# Sequence changes in a minibinder against an N-acetyltransferase domain

The target is the N-acetyltransferase domain-containing protein from Aquaspirillaceae.

Target sequence: MPNSSLLIREARLDDAHDAAEVVKLVDSYASDIIGGGKSLTPDVRERLIPALIAHPSKLIFLAFQGEEAVGLALCFIGFSSFQARPLINIHDLAVLPSHRGQGIGHRLIDAVAVRGREMGCCKMTLEVRPDNEPGLALYKKAGFNRSMLGNYPYWMMDKSL

Starting minibinder sequence, the first reference: MKVRFTRKALAKLPDIILLERDGKYFLAFFDGEEYRTVEAEEVDDDADLDEDDLREAIAEALR

This is the structural model for those sequences.
Amino acid sequence: MPNSSLLIREARLDDAHDAAEVVKLVDSYASDIIGGGKSLTPDVRERLIPALIAHPSKLIFLAFQGEEAVGLALCFIGFSSFQARPLINIHDLAVLPSHRGQGIGHRLIDAVAVRGREMGCCKMTLEVRPDNEPGLALYKKAGFNRSMLGNYPYWMMDKSL
Amino acid sequence: MKVRFTRKALAKLPDIILLERDGKYFLAFFDGEEYRTVEAEEVDDDADLDEDDLREAIAEALR
């Protein structure tokens, strides 16, 4: 089929097809070397959609060519206390390997940005590995900058619970 | 007023994204300063609406 226009819309997690497409794309990202190189465990695969349905502050976009979702932006809505406005963190931005290099990632970012402005968000955030050269190039082109306070970059830190 | 588009014309405008929300279509793009959106409706590719017609219709809708 010719590569026609792409449709971007919010995932309907109560729809079996959309739910399966979300799992497929999260798993595709997880399997990529940038995402850790390991597919989702069977346990996580089974729990993902119910857990996302129950999560209150999600925003999930799928990019469709026809009936197939070829891209995903899995986002969570956060808050900036300094601006007293919401923000959107793009947790996963995934495009099927067969469809990379076609601007789908940028289009997903733009869809998130349009919705973020509608919601009154002050910014979008994401985390990217510094060795992910294609991702960095995309994000810089899309207007992202390294997250700074003055001249100091933030470190993303975690603690297991 | 909804902007009419064909899939063929839209496919030739990579800077414009097609969104669907609540059963309605929207065309969106970044103009260098702001994200612009217009409500749109799909018409059959048989309609004589090319990519230049589509750009003009978007510009008119934003005036």

All structures and binding outcomes below were computed, the outcomes from a predicted score of the interface; nothing was measured, and whether any design really binds is unknown.

## Strand 2 of the binder, positions 19 to 21

Applied to the starting design, R21D + A28Y was predicted to be strongly detrimental to binding the target. Binder R21, on strand 2, had formed a salt bridge with target E118 while lying near the like-charged target R115. Binder A28, on strand 3, had only grazed target V114. The variant was not placed confidently, so its new contacts are unknown. D21 probably swapped attraction to E118 for repulsion. The reference was unchanged.

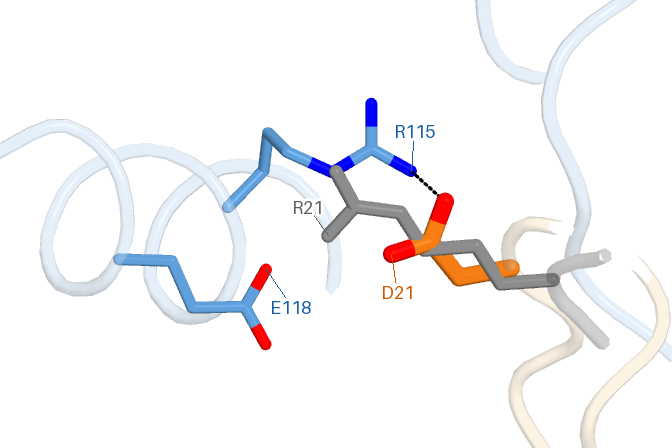
The R21D swap, with the old side chain in gray, the new one in orange and target residues R115 and E118 in blue. These views use one predicted model apiece and draw its polar contacts as dashes; some don't hold up in repeat predictions, and the text doesn't count them.

If the reference was edited by L19F + R21V, it was predicted to bind the target far less strongly. Binder L19 had packed against target I8 and A111, next to R21 with its salt bridge to E118. Again no reliable placement was obtained. The bulk of F19 may have suited this apolar site poorly, but V21 also gave up a charge, and the pair cannot be separated. Neither swap was kept.

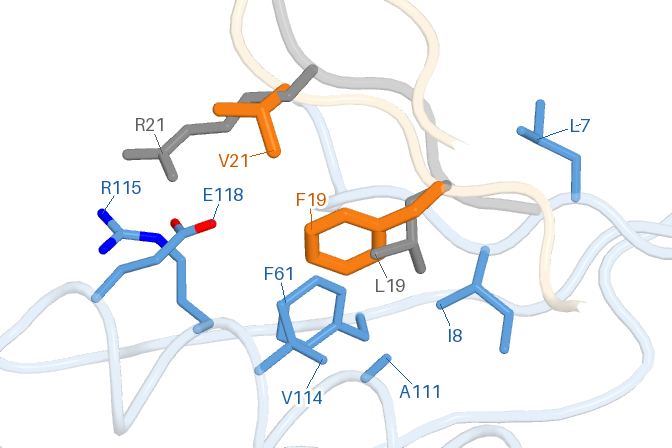
L19F and R21V, shown with target residues L7, I8, F61, A111, V114, R115 and E118.

The effect of L19A + E20D on predicted binding, judged against the reference, was a large reduction. Binder E20 had packed on target L7 and R9, formed salt bridges with target R9 and R12, and paired through its backbone with target I8. D20 kept the negative charge on a shorter side chain, while A19 removed most of the apolar surface facing I8 and A111. That smaller surface likely contributed, although the pose was too uncertain to show how. The reference stood.

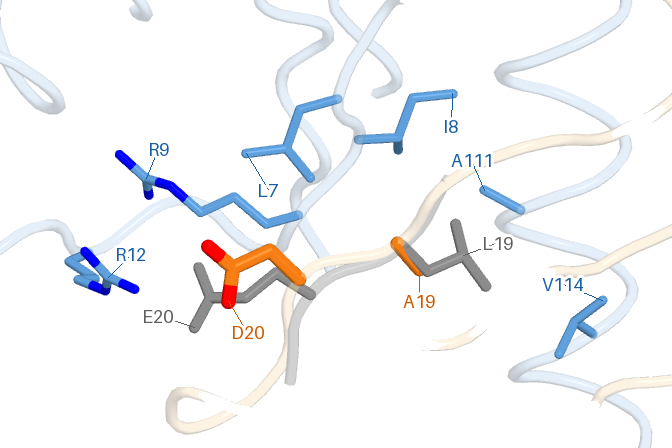
E20D and L19A, laid onto the earlier design's pose, with target residues L7, I8, R9, R12, A111 and V114.

## Helix 1 and the neighboring strand 2

Applied to the reference, R7W + A11K was predicted to be strongly detrimental to binding the target. Both positions lie on helix 1 of the binder, where R7 had hydrogen-bonded to target S5 and A11 had made slight contact with target S4 and S5. The model gave no dependable position for the variant. A large, mostly apolar W7 was probably a poor substitute beside the small, polar S5. Both swaps were dropped.

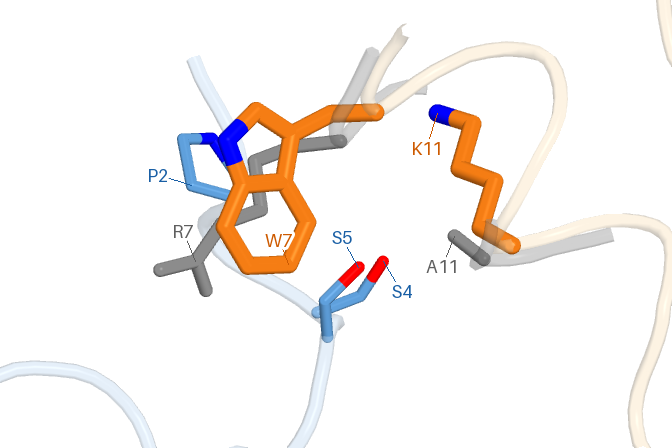
R7W and A11K, with target residues P2, S4 and S5.

If the reference was edited by R7Q + L19M, it was predicted to bind the target more strongly. Q7 hydrogen-bonded to target S5, including its backbone, and packed against it. M19 left target I8, kept A111 and added F61 and V114. The flexible, apolar M19 plausibly suited this greasy patch, though the gain belongs to the pair. Q7 and M19 were carried forward into a new reference.

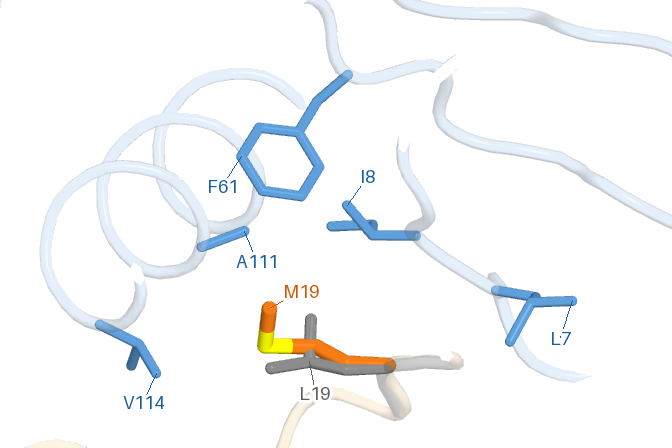
L19M, with target residues L7, I8, F61, A111 and V114.

The effect of Q7S + I17Q on predicted binding, judged against this reference, was a large reduction. Binder I17, on strand 2, had packed on target R107, D110 and A111, while Q7 had held S5. No trustworthy pose emerged for the variant. Placing a polar amide where I17 had offered apolar surface may have weakened the contact with A111; S7 was also shorter than Q7. The reference kept Q7 and I17.

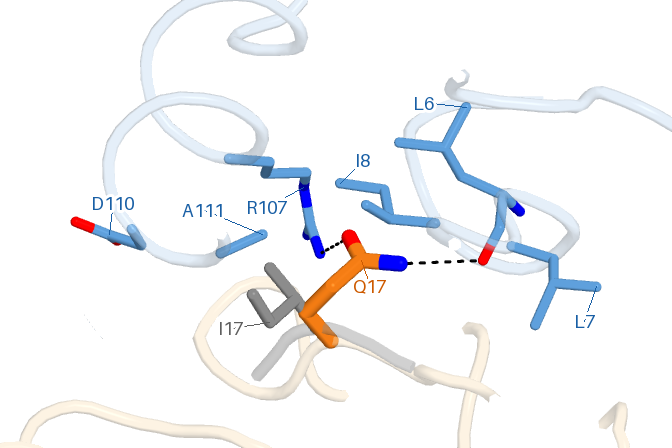
I17Q, with target residues L6, L7, I8, R107, D110 and A111.

Applied to the reference, Q7T + L18Y was predicted to be beneficial for binding the target. T7 packed on target S4 instead of bonding to S5. Y18, on strand 2, kept the apolar contact with target L7 and the backbone pairing with I8, and added S5. Binder E42 gained hydrogen bonds to S5, while contacts from L10, P14 and T37 disappeared. The larger aromatic surface of Y18 may have helped. T7 and Y18 both entered the reference.

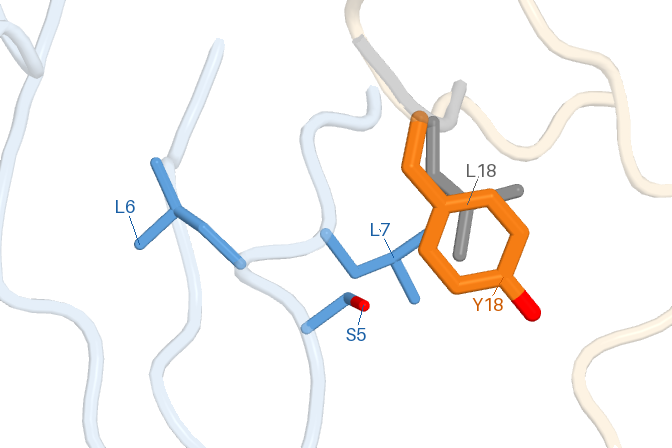
L18Y, with target residues S5, L6 and L7.

## Position 18 and the surrounding contacts

If the reference was edited by Y18Q + Y25R, it was predicted to bind the target less strongly. Q18 hydrogen-bonded to the backbone of target L6 and still touched L7, but lost S5. R25, on strand 3, still packed on L7, as Y25 had. E20 gained a salt bridge with target R9, yet T7 lost S4 and E42 lost its bonds to S5. Replacing two aromatic side chains near apolar L7 probably cost more than the new polar contacts returned. Y18 and Y25 were retained.

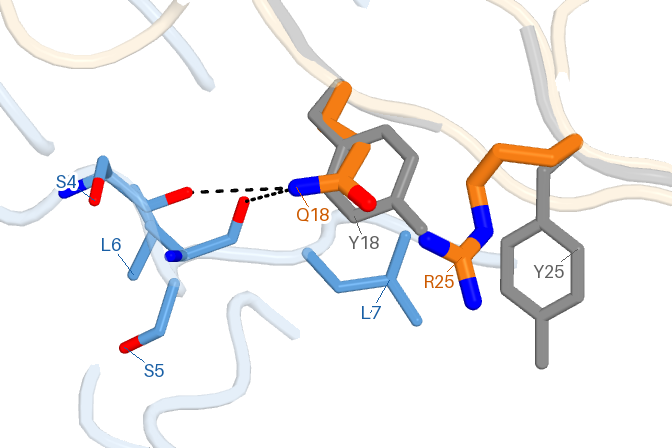
Y18Q and Y25R, with target residues S4, S5, L6 and L7.

The effect of Y18L + M19L on predicted binding, judged against the reference, was a large reduction. L18 held target L7 and the pairing with I8 but lost S5. L19 met I8 and A111 rather than F61 and A111. The backbone of binder P14 regained a hydrogen bond to target R107, while E42 lost its bonds to S5. Those losses are a plausible cause, with neither swap singled out. The reference was unchanged.

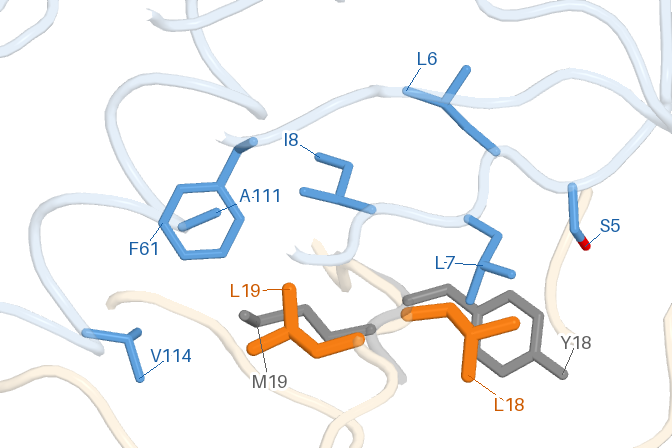
M19L and Y18L, with target residues S5, L6, L7, I8, F61, A111 and V114.

Applied to the reference, L10F + E42K was predicted to be strongly detrimental to binding the target. On helix 1, F10 packed on target S5 more fully than L10 had. On strand 4, K42 only brushed S5, where E42 had hydrogen-bonded to both its side chain and its backbone. Losing those bonds fits the decline better than the added contact from F10 does. Neither swap was adopted.

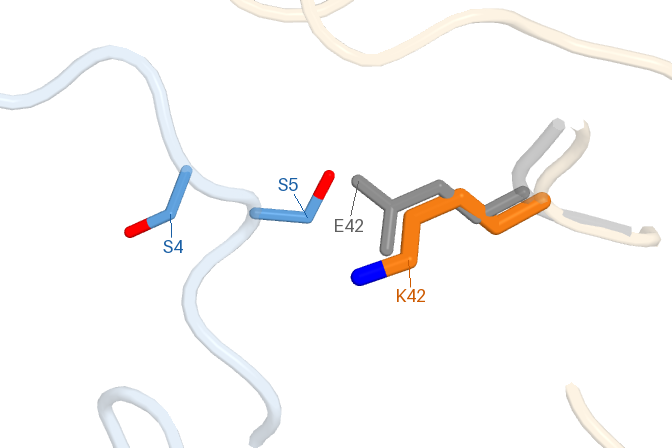
E42K, with target residues S4 and S5.

If the reference was edited by Y18F + R21M, it was predicted to bind the target about as strongly. F18 kept target L7 and the pairing with I8 but lost S5. M21 gave up the salt bridge with E118, along with the like charge near R115, and packed on V114. M19 gained I8 and V114, and E20 lost L7. These gains and losses may have roughly cancelled. The reference kept Y18 and R21.

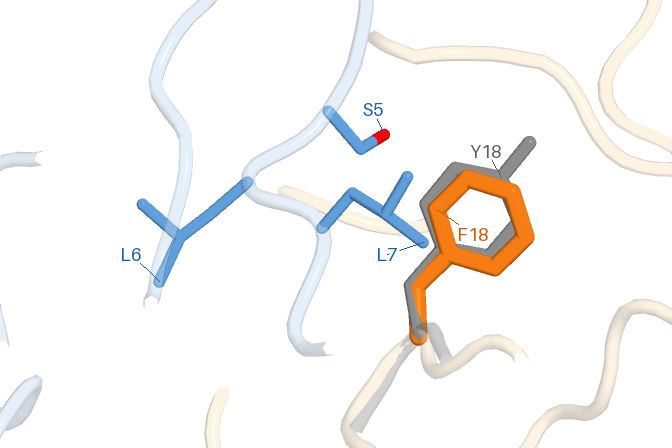
Y18F, with target residues S5, L6 and L7.

## Strands 3 and 4 beside target V114 and R117

The effect of F30Y + Y35N on predicted binding, judged against the reference, was an improvement. F30, on strand 3, had made no steady target contact; Y30 packed on target R117. On strand 4, Y35 had packed on A113, V114 and R117. N35 lost A113 but hydrogen-bonded to R117 and to the backbone of V114. The added polar contacts probably helped, without showing which swap mattered more. Y30 and N35 joined the reference.

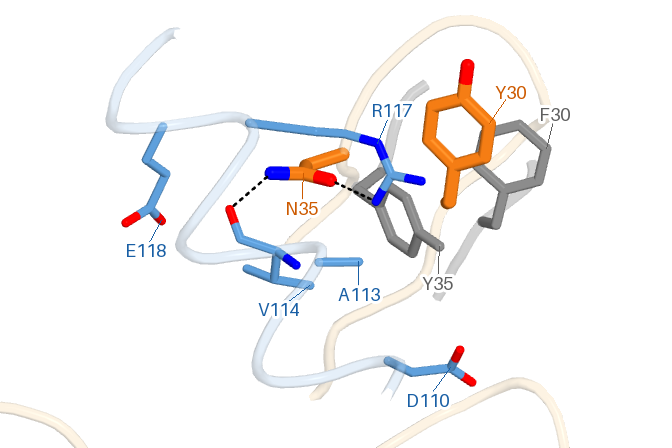
Y35N and F30Y, with target residues D110, A113, V114, R117 and E118.

## Strand 2 beside target R9 and R12

Applied to the new reference, M19V + E20W was predicted to be strongly detrimental to binding the target. M19 had packed on target F61 and A111, and E20 had formed a salt bridge with R12 while packing on L7 and R9. The variant's placement was unreliable. W20 removed the negative charge facing two arginines, a likely cost, and V19 was also smaller than M19. Both swaps were set aside.

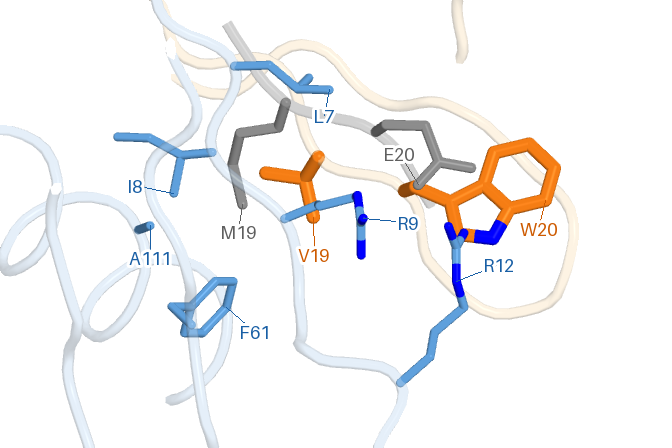
E20W and M19V, with target residues L7, I8, R9, R12, F61 and A111.

If the reference was edited by Y18E + E20K, it was predicted to bind the target far less strongly. Y18 had packed on target S5 and L7, and E20 had faced R9 and R12. No pose could be relied on. K20 would probably have repelled those arginines, while E18 put a charge beside apolar L7. The reference remained as it was.

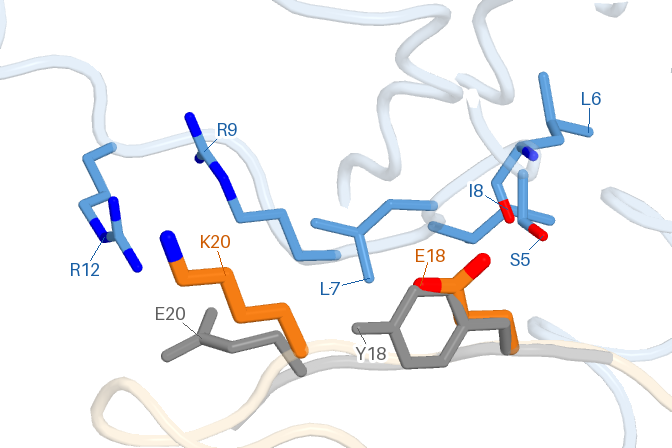
E20K and Y18E, laid onto the earlier design's pose, with target residues S5, L6, L7, I8, R9 and R12.

## Strands 2 and 3 together

The effect of I17F + Y30L on predicted binding, judged against the reference, was a large reduction. F17 kept I17's contacts with target R107, D110 and A111 and added I8 and V114. L30 kept R117 and added D110, A113 and V114. Elsewhere, T7 lost its bond to S5, and M19 lost F61 and A111. Those losses may have contributed, but the contacts do not fully explain the drop. I17 and Y30 stayed.

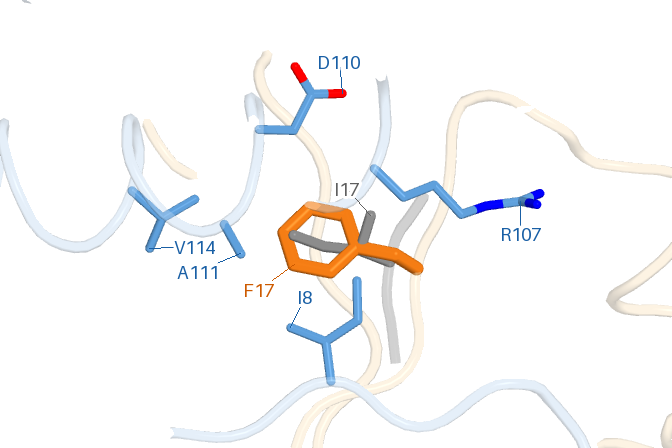
I17F, with target residues I8, R107, D110, A111 and V114.

Applied to the reference, E20R + Y25S was predicted to be strongly detrimental to binding the target. E20 had made its salt bridge with target R12, and Y25 had packed on L7. The pose was again uncertain. R20 would have set positive charge against R9 and R12, a probable source of repulsion, while S25 offered little apolar surface to L7. Neither swap was kept.

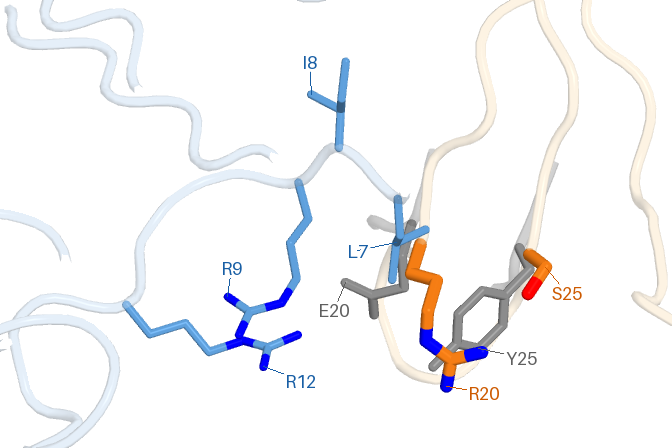
E20R and Y25S, laid onto the earlier design's pose, with target residues L7, I8, R9 and R12.

## The final design

The best design overall was the reference carrying R7T, L18Y, L19M, F30Y and Y35N, predicted to bind far more strongly than the starting design.

Final minibinder sequence: MKVRFTTKALAKLPDIIYMERDGKYFLAFYDGEENRTVEAEEVDDDADLDEDDLREAIAEALR

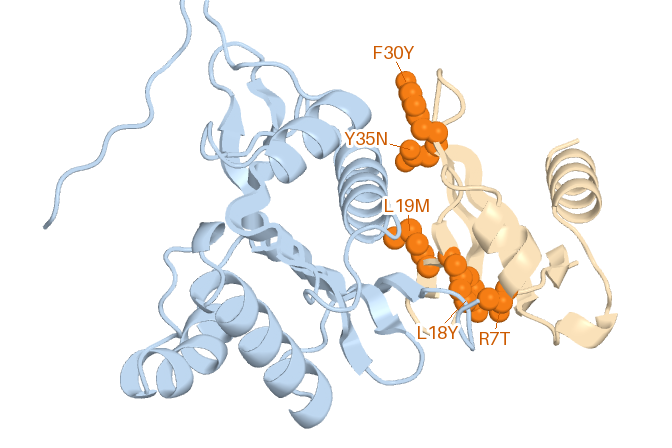
The whole final complex, with the target in pale blue, the binder in pale orange and the side chains that differ from the start as orange spheres.

## What this target wants from a binder

The predictions favor a binder whose strand 2 carries much of the interface. Position 20 calls for E: it faces target R9 and R12, and every variant with D, W, K or R there fared far worse, though always alongside another swap. Position 19 favors flexible, apolar M near F61 and A111; variants with F, A, V or a return to L did poorly. Position 18 favors an aromatic side chain against L7, with Y kept and F about equal in its pair, while Q, L and E are best avoided. I17 is worth keeping, since variants with Q or F both fell sharply.

Position 21 is less settled. R was retained and M was tolerated in its pair, but D, which brings negative charge near E118, looks unwise, and V came with a large drop.

Around target S4 and S5, the predictions favor a modest polar side chain at position 7, first Q and then T, and E at position 42. W or S at position 7 and K at position 42 appeared only in much weaker variants. Y25 is a sensible apolar partner for L7. Near V114 and R117, Y30 and N35 improved the design together, so their separate shares remain unknown.